The starting design is an antibody Fv, a paired heavy and light variable domain, directed at a protein-tyrosine-phosphatase from Breoghania.

Target sequence: MCNVLFVCPDNAVLGPMAEACLNRAACGEMRAFSAAVHPAGRLHPRVERLLRGRGHATDALQPKSWEIFALPHAPAPDLLIGLGLRLPFVEPEWNGHPQRRHWHLTALDGDPAAGDIPALYQAIKTAVSDFLLDENGPPMRRAG

Starting design: VH: EVQLQQSGAELVRPGALVKLSCKASGFTFSKNYIHWVKQRPEQGLELIGWISPSRGYIIYDPKFQDKASITADTSSNTAYLQLSSLTSEDTAVYYCAREEEDYLDYWGQGTTLTVSS VL: DIKMTQSPSSMSASLGESVTITCKASRDIDDELSWYQQKPWKSPKTLIYYADKLADGVPSRFSGSGSGQDYSLTISSLESDDTATYYCLQYYSDAGTFGSGTKLELK

Predicted structure:
């Protein structure tokens, strides 16, 4: 089980969409989560509605701080993916040694909440698909 | 059986305030979106806005942002539409409709509102 | 704000004919469009969602097509019960927008 943590500006738009897309497309080898350095107060309503309409599970989606994933009982990230931002120099003290990647979203132009949310979803869905098909692959844990 | 039961017809004076109701049964109210739709006599449909009862999220069409207030009470499975500063332009039939998976699959019977002096 | 241009505003056709009603959006709406039928004094009824998917219990003589900005509802083998006003709805934006409607009458 590889734990993927998407880190995004506010966890109201980009991260939730990426988390939902990856969790639906993964074949049990990965678990996606999303978080922000400065989380918003709520999920963007259009994002929840869009994800439900496209058949994604949404009940667990909510903005949250990435520091939660450094707590002793939290899933430890194996991969951090910066989504719509570069990862900050100062990170929580993770319980493991995650690898780091960044995803560039060409549909993103400024504030995600003010943008074209369906277009951002499509860009994220494509990025997730490309990630899963990459010959370099996501990091893998050894099966016990 | 899915049902949306709307409150009865209203006859009110200009400048008044009215609150219309839409009681849901036969489905999990808190996990569905409820839309409100306006239809003036012999005219088309206008979407007013929608609510997610479980999260309390509300979206209005900008045209109705200062006219309408949408709420929901999950304990009674009832959505509400409040209209303020009523004028003759608010005379219409008002529908509530459930959204499941990107379309409005069940509609209430409509509530006729007449604004007359 | 997404404008929906629905045409024609009214039409007449004969039993057994096929008719097509169109909606054009002011921008690409990624197939997030539905079609509704409304008979006089009744609530609207859903026919088509996501541009081309038939709602439960709707006869297969109704079909939807289109993509991007341009969408159509086709009713084949018209029956007298098809006399109604038809509306499209885009739900791409935060709040949706209905087309202005097409009144269909049978000769």

Numbering runs sequentially along each chain. The antibody sits over an arginine-rich target helix spanning Pro45 to Arg54. Heavy Tyr33, Trp50 and Glu99 gather around target Arg49, while heavy Arg55 and Tyr57 reach Glu48 and the flanking loops. The light chain meets target Arg46, Arg54 and a second patch around Asp116.

All structures and binding outcomes here are computed estimates, and none has been measured. Each variant is compared with the baseline, the best design up to that point.

## Heavy 32 and 59, light 94

Heavy asparagine 32 to proline, heavy isoleucine 59 to methionine and light aspartate 94 to glycine modify the binder, and its predicted affinity falls. Previously, Asn32 grazed target Arg52, Ile59 rested on Pro45, and the Asp94 backbone hydrogen-bonded to Arg49. The variant has no reliable modelled placement. Proline restricts a backbone and glycine loosens it, so either could disturb a loop, but no single cause is isolated.

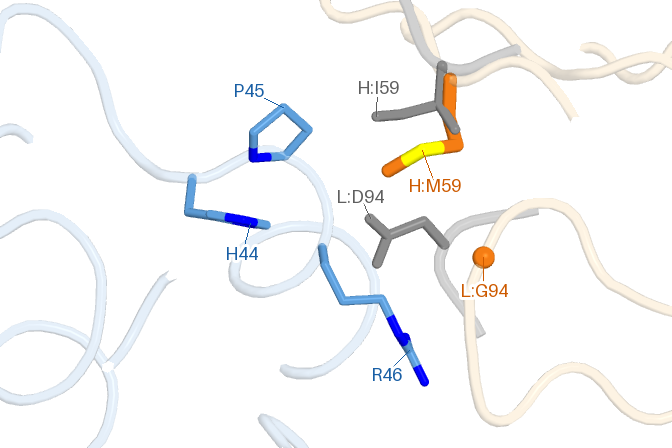
Light aspartate 94 to glycine and heavy isoleucine 59 to methionine near target His44, Pro45 and Arg46, with old side chains gray, new ones orange and target residues blue. Here and below, any dashes link polar atoms that lie close in one sampled model; the discussion ignores those that don't recur across predictions.

## Heavy 101

Heavy glutamate 101 to arginine is a probable improvement. The glutamate, in the third heavy loop, had no steady target contact. Arginine only brushes target Arg52, but neighboring heavy Glu100 gains a backbone hydrogen bond to that residue. The benefit may therefore come from how the loop settles. Arg101 joins the baseline.

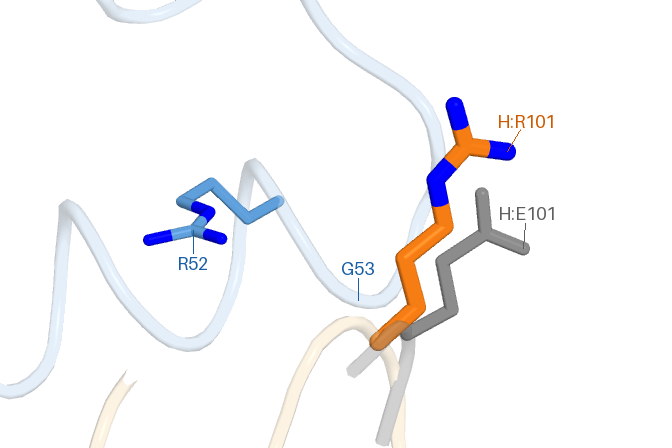
Heavy glutamate 101 to arginine beside target Arg52 and Gly53.

## Light 92

With light tyrosine 92 to phenylalanine, predicted engagement is greatly reduced. Tyr92 lay against target Asp116 and Pro118, hydrogen-bonding to Asp116 and, through its backbone, to Arg46. Phenylalanine lacks only the hydroxyl, yet the complex can no longer be modelled with confidence. That suggests the bond to Asp116 helps anchor the light chain.

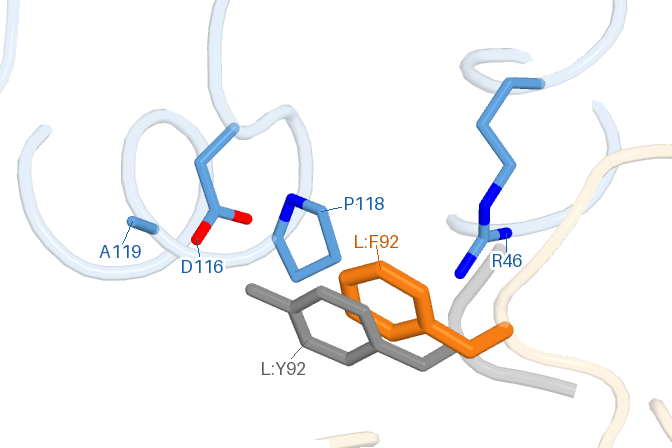
Light tyrosine 92 to phenylalanine among target Arg46, Asp116, Pro118 and Ala119.

## Heavy 55 and 100, light 94

The variant combining heavy arginine 55 to isoleucine, heavy glutamate 100 to aspartate and light aspartate 94 to serine loses much of its predicted affinity. Its position on the target becomes uncertain. Arg55 formed a salt bridge with target Glu48 and hydrogen bonds to the backbone of Thr58 and Leu61, none of which isoleucine can supply. It is the natural suspect, although Glu100 and Asp94 also bonded to the target through their backbones.

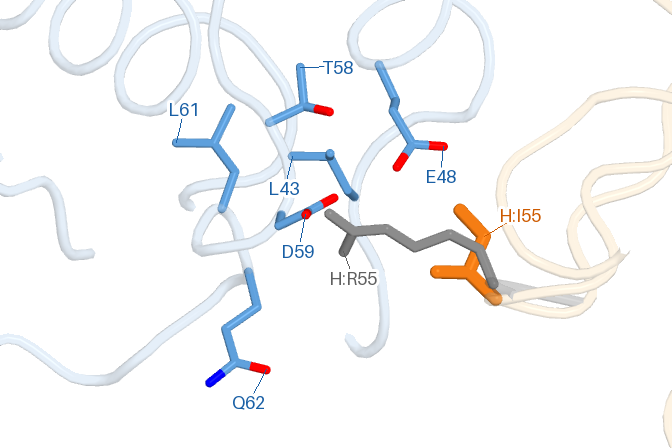
Heavy arginine 55 to isoleucine, overlaid on the earlier pose, near target Glu48, Thr58 and Leu61.

## Heavy 52

Set against the baseline, heavy serine 52 to lysine is predicted to bind better. Serine scarcely reached target Glu48, whereas the longer, positive lysine lies against it and forms a salt bridge. Heavy Tyr57 now touches Glu48 too. These gains apparently outweigh the like charge of nearby target Arg52 and lost contacts with Leu43, Pro45 and Arg46. Lys52 is carried forward.

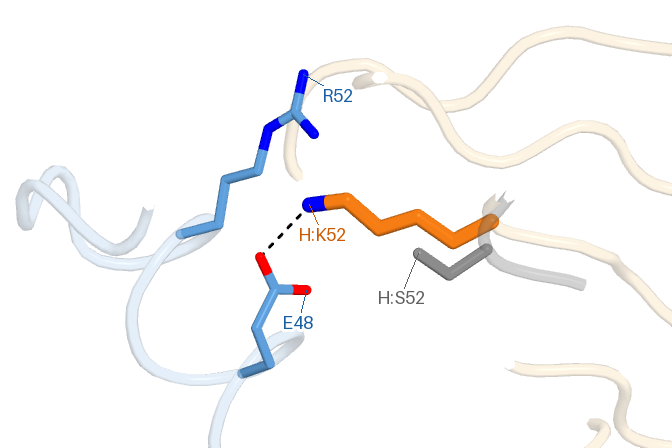
Heavy serine 52 to lysine beside target Glu48 and Arg52.

## Heavy 101 and 102, light 93

Heavy arginine 101 to glycine, heavy aspartate 102 to asparagine and light serine 93 to lysine are together predicted to be unfavorable. Asn102 still rests on target Gly53, but Gly101 no longer reaches Arg52, and Lys93 loses serine's faint contact with Arg49. The heavy Glu100 bond to Arg52 also disappears, as do light-chain contacts with Arg46 and Arg54. A more flexible heavy loop is one possible cause.

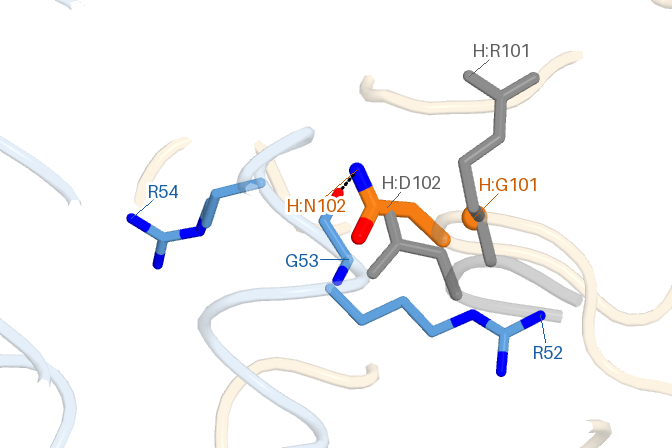
Heavy aspartate 102 to asparagine and arginine 101 to glycine near target Arg52, Gly53 and Arg54.

## Heavy 102

When heavy aspartate 102 to leucine is introduced, predicted affinity holds steady. Leucine keeps the contact with target Gly53 and adds packing against Arg49, while heavy Glu100 loses its bond to Arg52. Gain and loss may cancel, and a negative charge seems dispensable here. The baseline keeps Asp102.

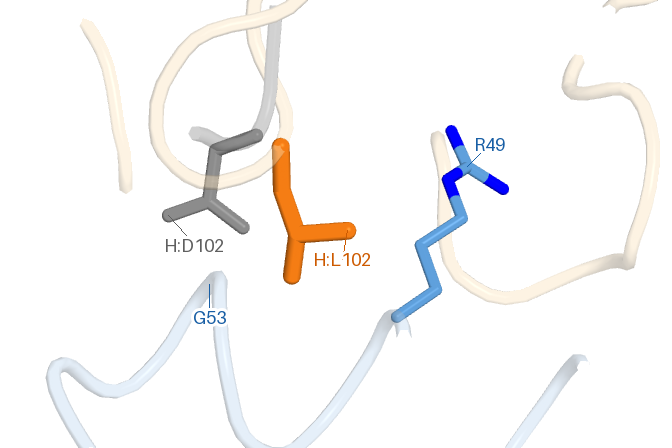
Heavy aspartate 102 to leucine beside target Arg49 and Gly53.

## Heavy 101

Heavy arginine 101 to lysine is a probable impairment, and a large one. Arginine only skimmed target Arg52 and Gly53, yet with lysine no convincing complex emerges. Both are positive, so charge alone cannot account for arginine's advantage. Its flat, hydrogen-bonding tip may matter, but these faint contacts do not explain so large an effect.

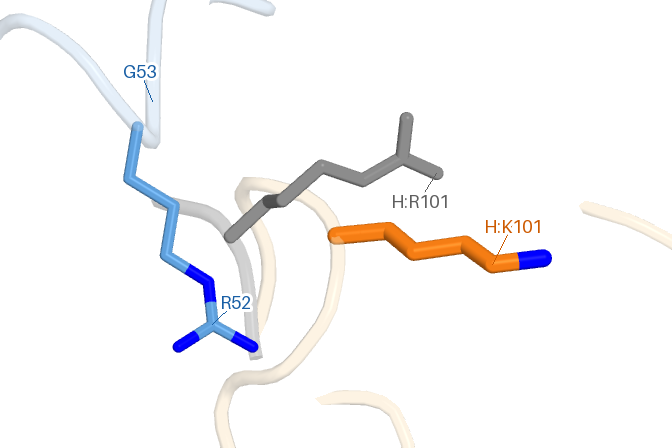
Heavy arginine 101 to lysine beside target Arg52 and Gly53.

## Heavy 31, light 91

With heavy lysine 31 to glutamate and light tyrosine 91 to aspartate, modelled engagement improves. Position 31 keeps its backbone bond to target Arg52 but gives up a salt bridge with Asp59. Light Asp91 turns tyrosine's glancing contacts into a salt bridge with Arg49 and a backbone bond to Arg46.

Packing returns at target Leu43, Pro45 and Arg49, although heavy Asp102 slips from Gly53 and light Glu32 loses its bridge to Arg46. Added negative charge plausibly suits this arginine-rich helix. Both substitutions enter the baseline, with their separate effects unknown.

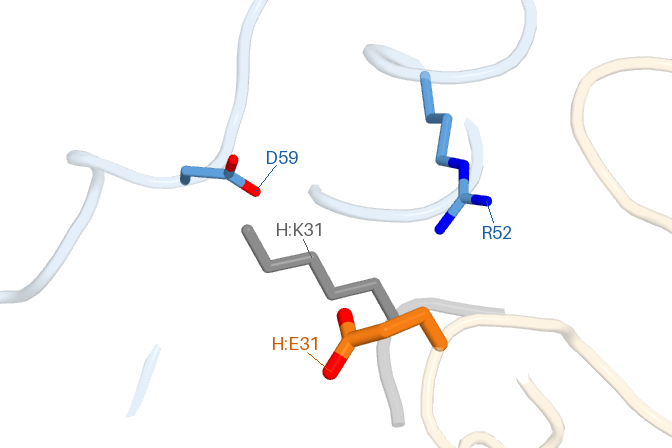
Heavy lysine 31 to glutamate near target Arg52 and Asp59.

## Heavy 57 and 101, light 93

The variant with heavy tyrosine 57 to lysine, heavy arginine 101 to valine and light serine 93 to lysine suffers a steep loss of predicted affinity. No dependable binding arrangement is found. Tyr57 covered target Arg42, Leu43, Pro45 and Glu48 and bonded to the Leu43 backbone. Arg101 had by now formed hydrogen bonds to the backbone of Arg52 and Gly53. Losing either could be costly, and light Lys93 replaces a serine that grazed positively charged Arg46.

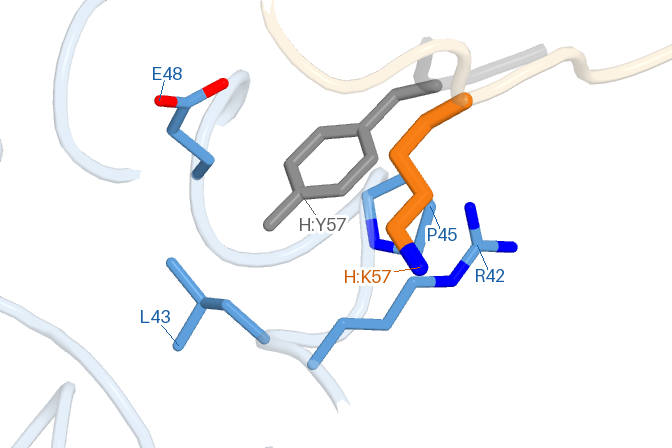
Heavy tyrosine 57 to lysine, overlaid on the earlier pose, near target Arg42, Leu43, Pro45 and Glu48.

## Heavy 32

Compared with the baseline, heavy asparagine 32 to tyrosine is expected to bind worse. Asparagine lightly touched target Arg52, and tyrosine finds no steady partner. Heavy Lys52 and Glu99 lose packing on Glu48 and Arg49, and heavy Glu100 loses its bond to Arg52. The bulky ring may be displacing neighboring loops.

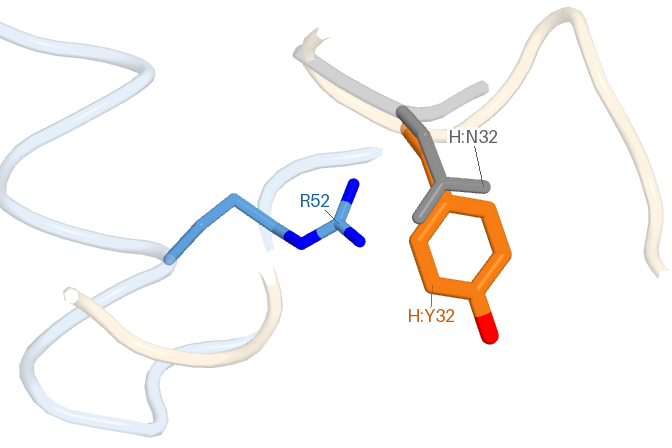
Heavy asparagine 32 to tyrosine near target Arg52.

## Heavy 33 and 99

Heavy tyrosine 33 to tryptophan with heavy glutamate 99 to tyrosine is strongly unfavorable in the prediction, and leaves the docking unresolved. Tyr33 hydrogen-bonded to target Glu48 and lay against Arg49 and Arg52, while Glu99 formed a salt bridge with Arg49. The pair removes a hydroxyl and a complementary charge while adding bulk at the center of the interface. Any of these could contribute.

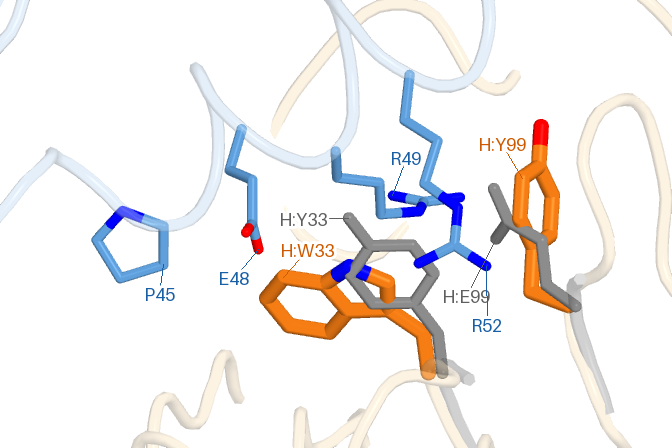
Heavy tyrosine 33 to tryptophan and glutamate 99 to tyrosine, overlaid on the earlier pose, near target Glu48, Arg49 and Arg52.

## Light 32 and 51

Light glutamate 32 to tyrosine and light alanine 51 to threonine alter the binder, and its predicted affinity rises. Glu32 formed a salt bridge with target Arg54. Tyrosine instead hydrogen-bonds to it and packs against both Arg54 and Pro118, spanning the two target patches, although light Tyr50 loses contact with Gly53. Position 51 has no steady contact before or after, so the ring is the likelier contributor. Both substitutions are kept.

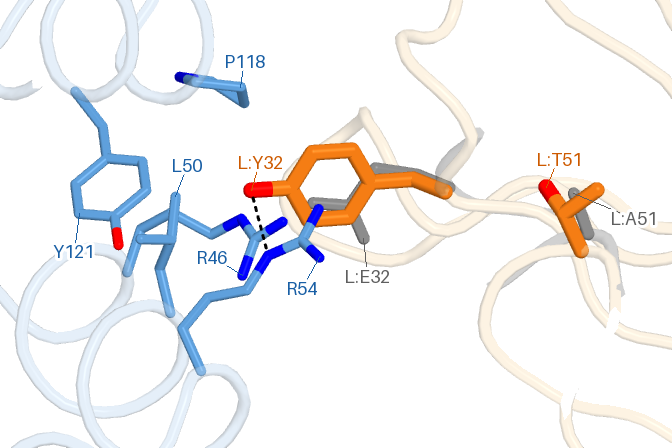
Light glutamate 32 to tyrosine and alanine 51 to threonine, with target Leu50, Arg54 and Pro118.

## Heavy 102, light 30 and 50

Heavy aspartate 102 to asparagine, light aspartate 30 to glycine and light tyrosine 50 to aspartate make a probable improvement. Asp102 only grazed the helix, whereas Asn102 rests on target Gly53 and hydrogen-bonds to its backbone. An amide can donate to a backbone carbonyl, which a charged aspartate cannot.

Light Gly30 drops faint contacts with target Arg54 and Gln122, and light Asp50 only brushes Arg54, which tyrosine had bonded to and covered. Hydrogen bonds from light Tyr32 to Arg54 and heavy Gly56 to Arg42 also go. The contacts thus explain the gain only partly, and Asn102 appeared earlier in a poorer combination. All three are carried forward.

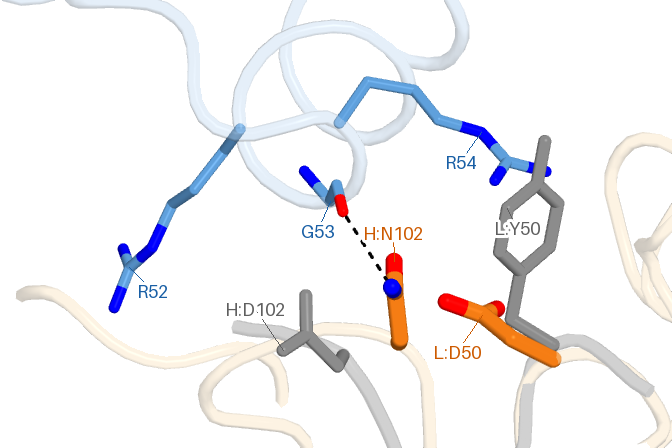
Heavy aspartate 102 to asparagine and light tyrosine 50 to aspartate near target Arg52, Gly53 and Arg54.

## Heavy 31, light 30

With heavy glutamate 31 to lysine and light glycine 30 to aspartate, predicted engagement is reduced. Both restore starting residues. Lys31 regains its salt bridge with target Asp59, Asp30 brushes Arg54 and Gln122, and light Tyr32 bonds to Arg54 again. However, heavy Asn102 loses its bond to Gly53, and heavy Tyr57 and light Tyr32 lose packing on Leu43 and Pro118. The recovered polar contacts apparently do not compensate, so the baseline stands.

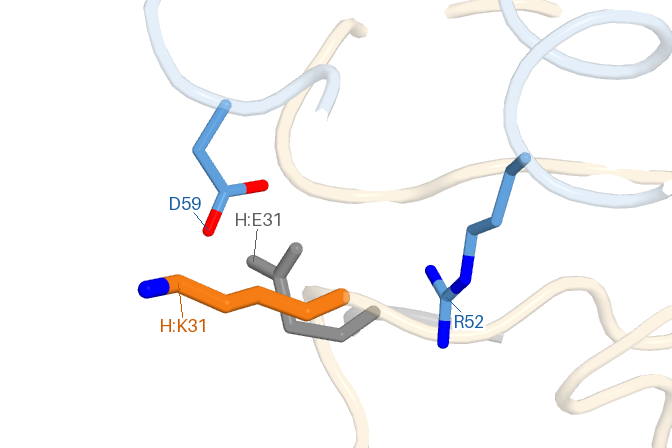
Heavy glutamate 31 to lysine near target Arg52 and Asp59.

## The resulting design

The best design carries heavy Glu31, Lys52, Arg101 and Asn102, with light Gly30, Tyr32, Asp50, Thr51 and Asp91. It is predicted to bind far better than the start, through a confidently modelled interface.

Final design: VH: EVQLQQSGAELVRPGALVKLSCKASGFTFSENYIHWVKQRPEQGLELIGWIKPSRGYIIYDPKFQDKASITADTSSNTAYLQLSSLTSEDTAVYYCAREERNYLDYWGQGTTLTVSS VL: DIKMTQSPSSMSASLGESVTITCKASRDIGDYLSWYQQKPWKSPKTLIYDTDKLADGVPSRFSGSGSGQDYSLTISSLESDDTATYYCLQDYSDAGTFGSGTKLELK

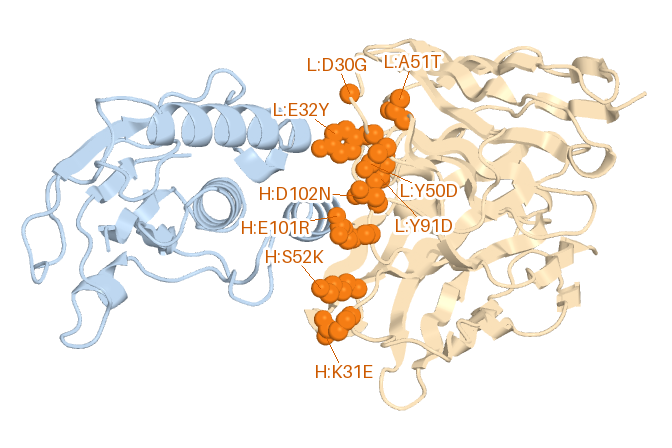
The final complex, with the target pale blue, the binder pale orange and side chains that differ from the start as orange spheres.

## What the target asks for

The predictions favor charge matched residue by residue. Target Glu48 takes positive side chains at heavy 52 and 55, while Arg49 takes acidic ones at heavy 99 and light 91. Aromatic rings supply the packing: heavy Tyr33 and Trp50 over the helix, heavy Tyr57 on the preceding loop, and light Tyr32 and Tyr92 around Pro118. At the helix end, arginine is preferred at heavy 101, and asparagine at heavy 102 can bond to the target backbone.

The clearest substitutions to avoid, each tested alone, are phenylalanine at light 92, lysine at heavy 101 and tyrosine at heavy 32. Replacing heavy Tyr33, Arg55, Tyr57 or Glu99 also looks risky, though that evidence comes from combinations. Overall, the predictions favor preserving these anchors and judging each new contact by what it costs its neighbors.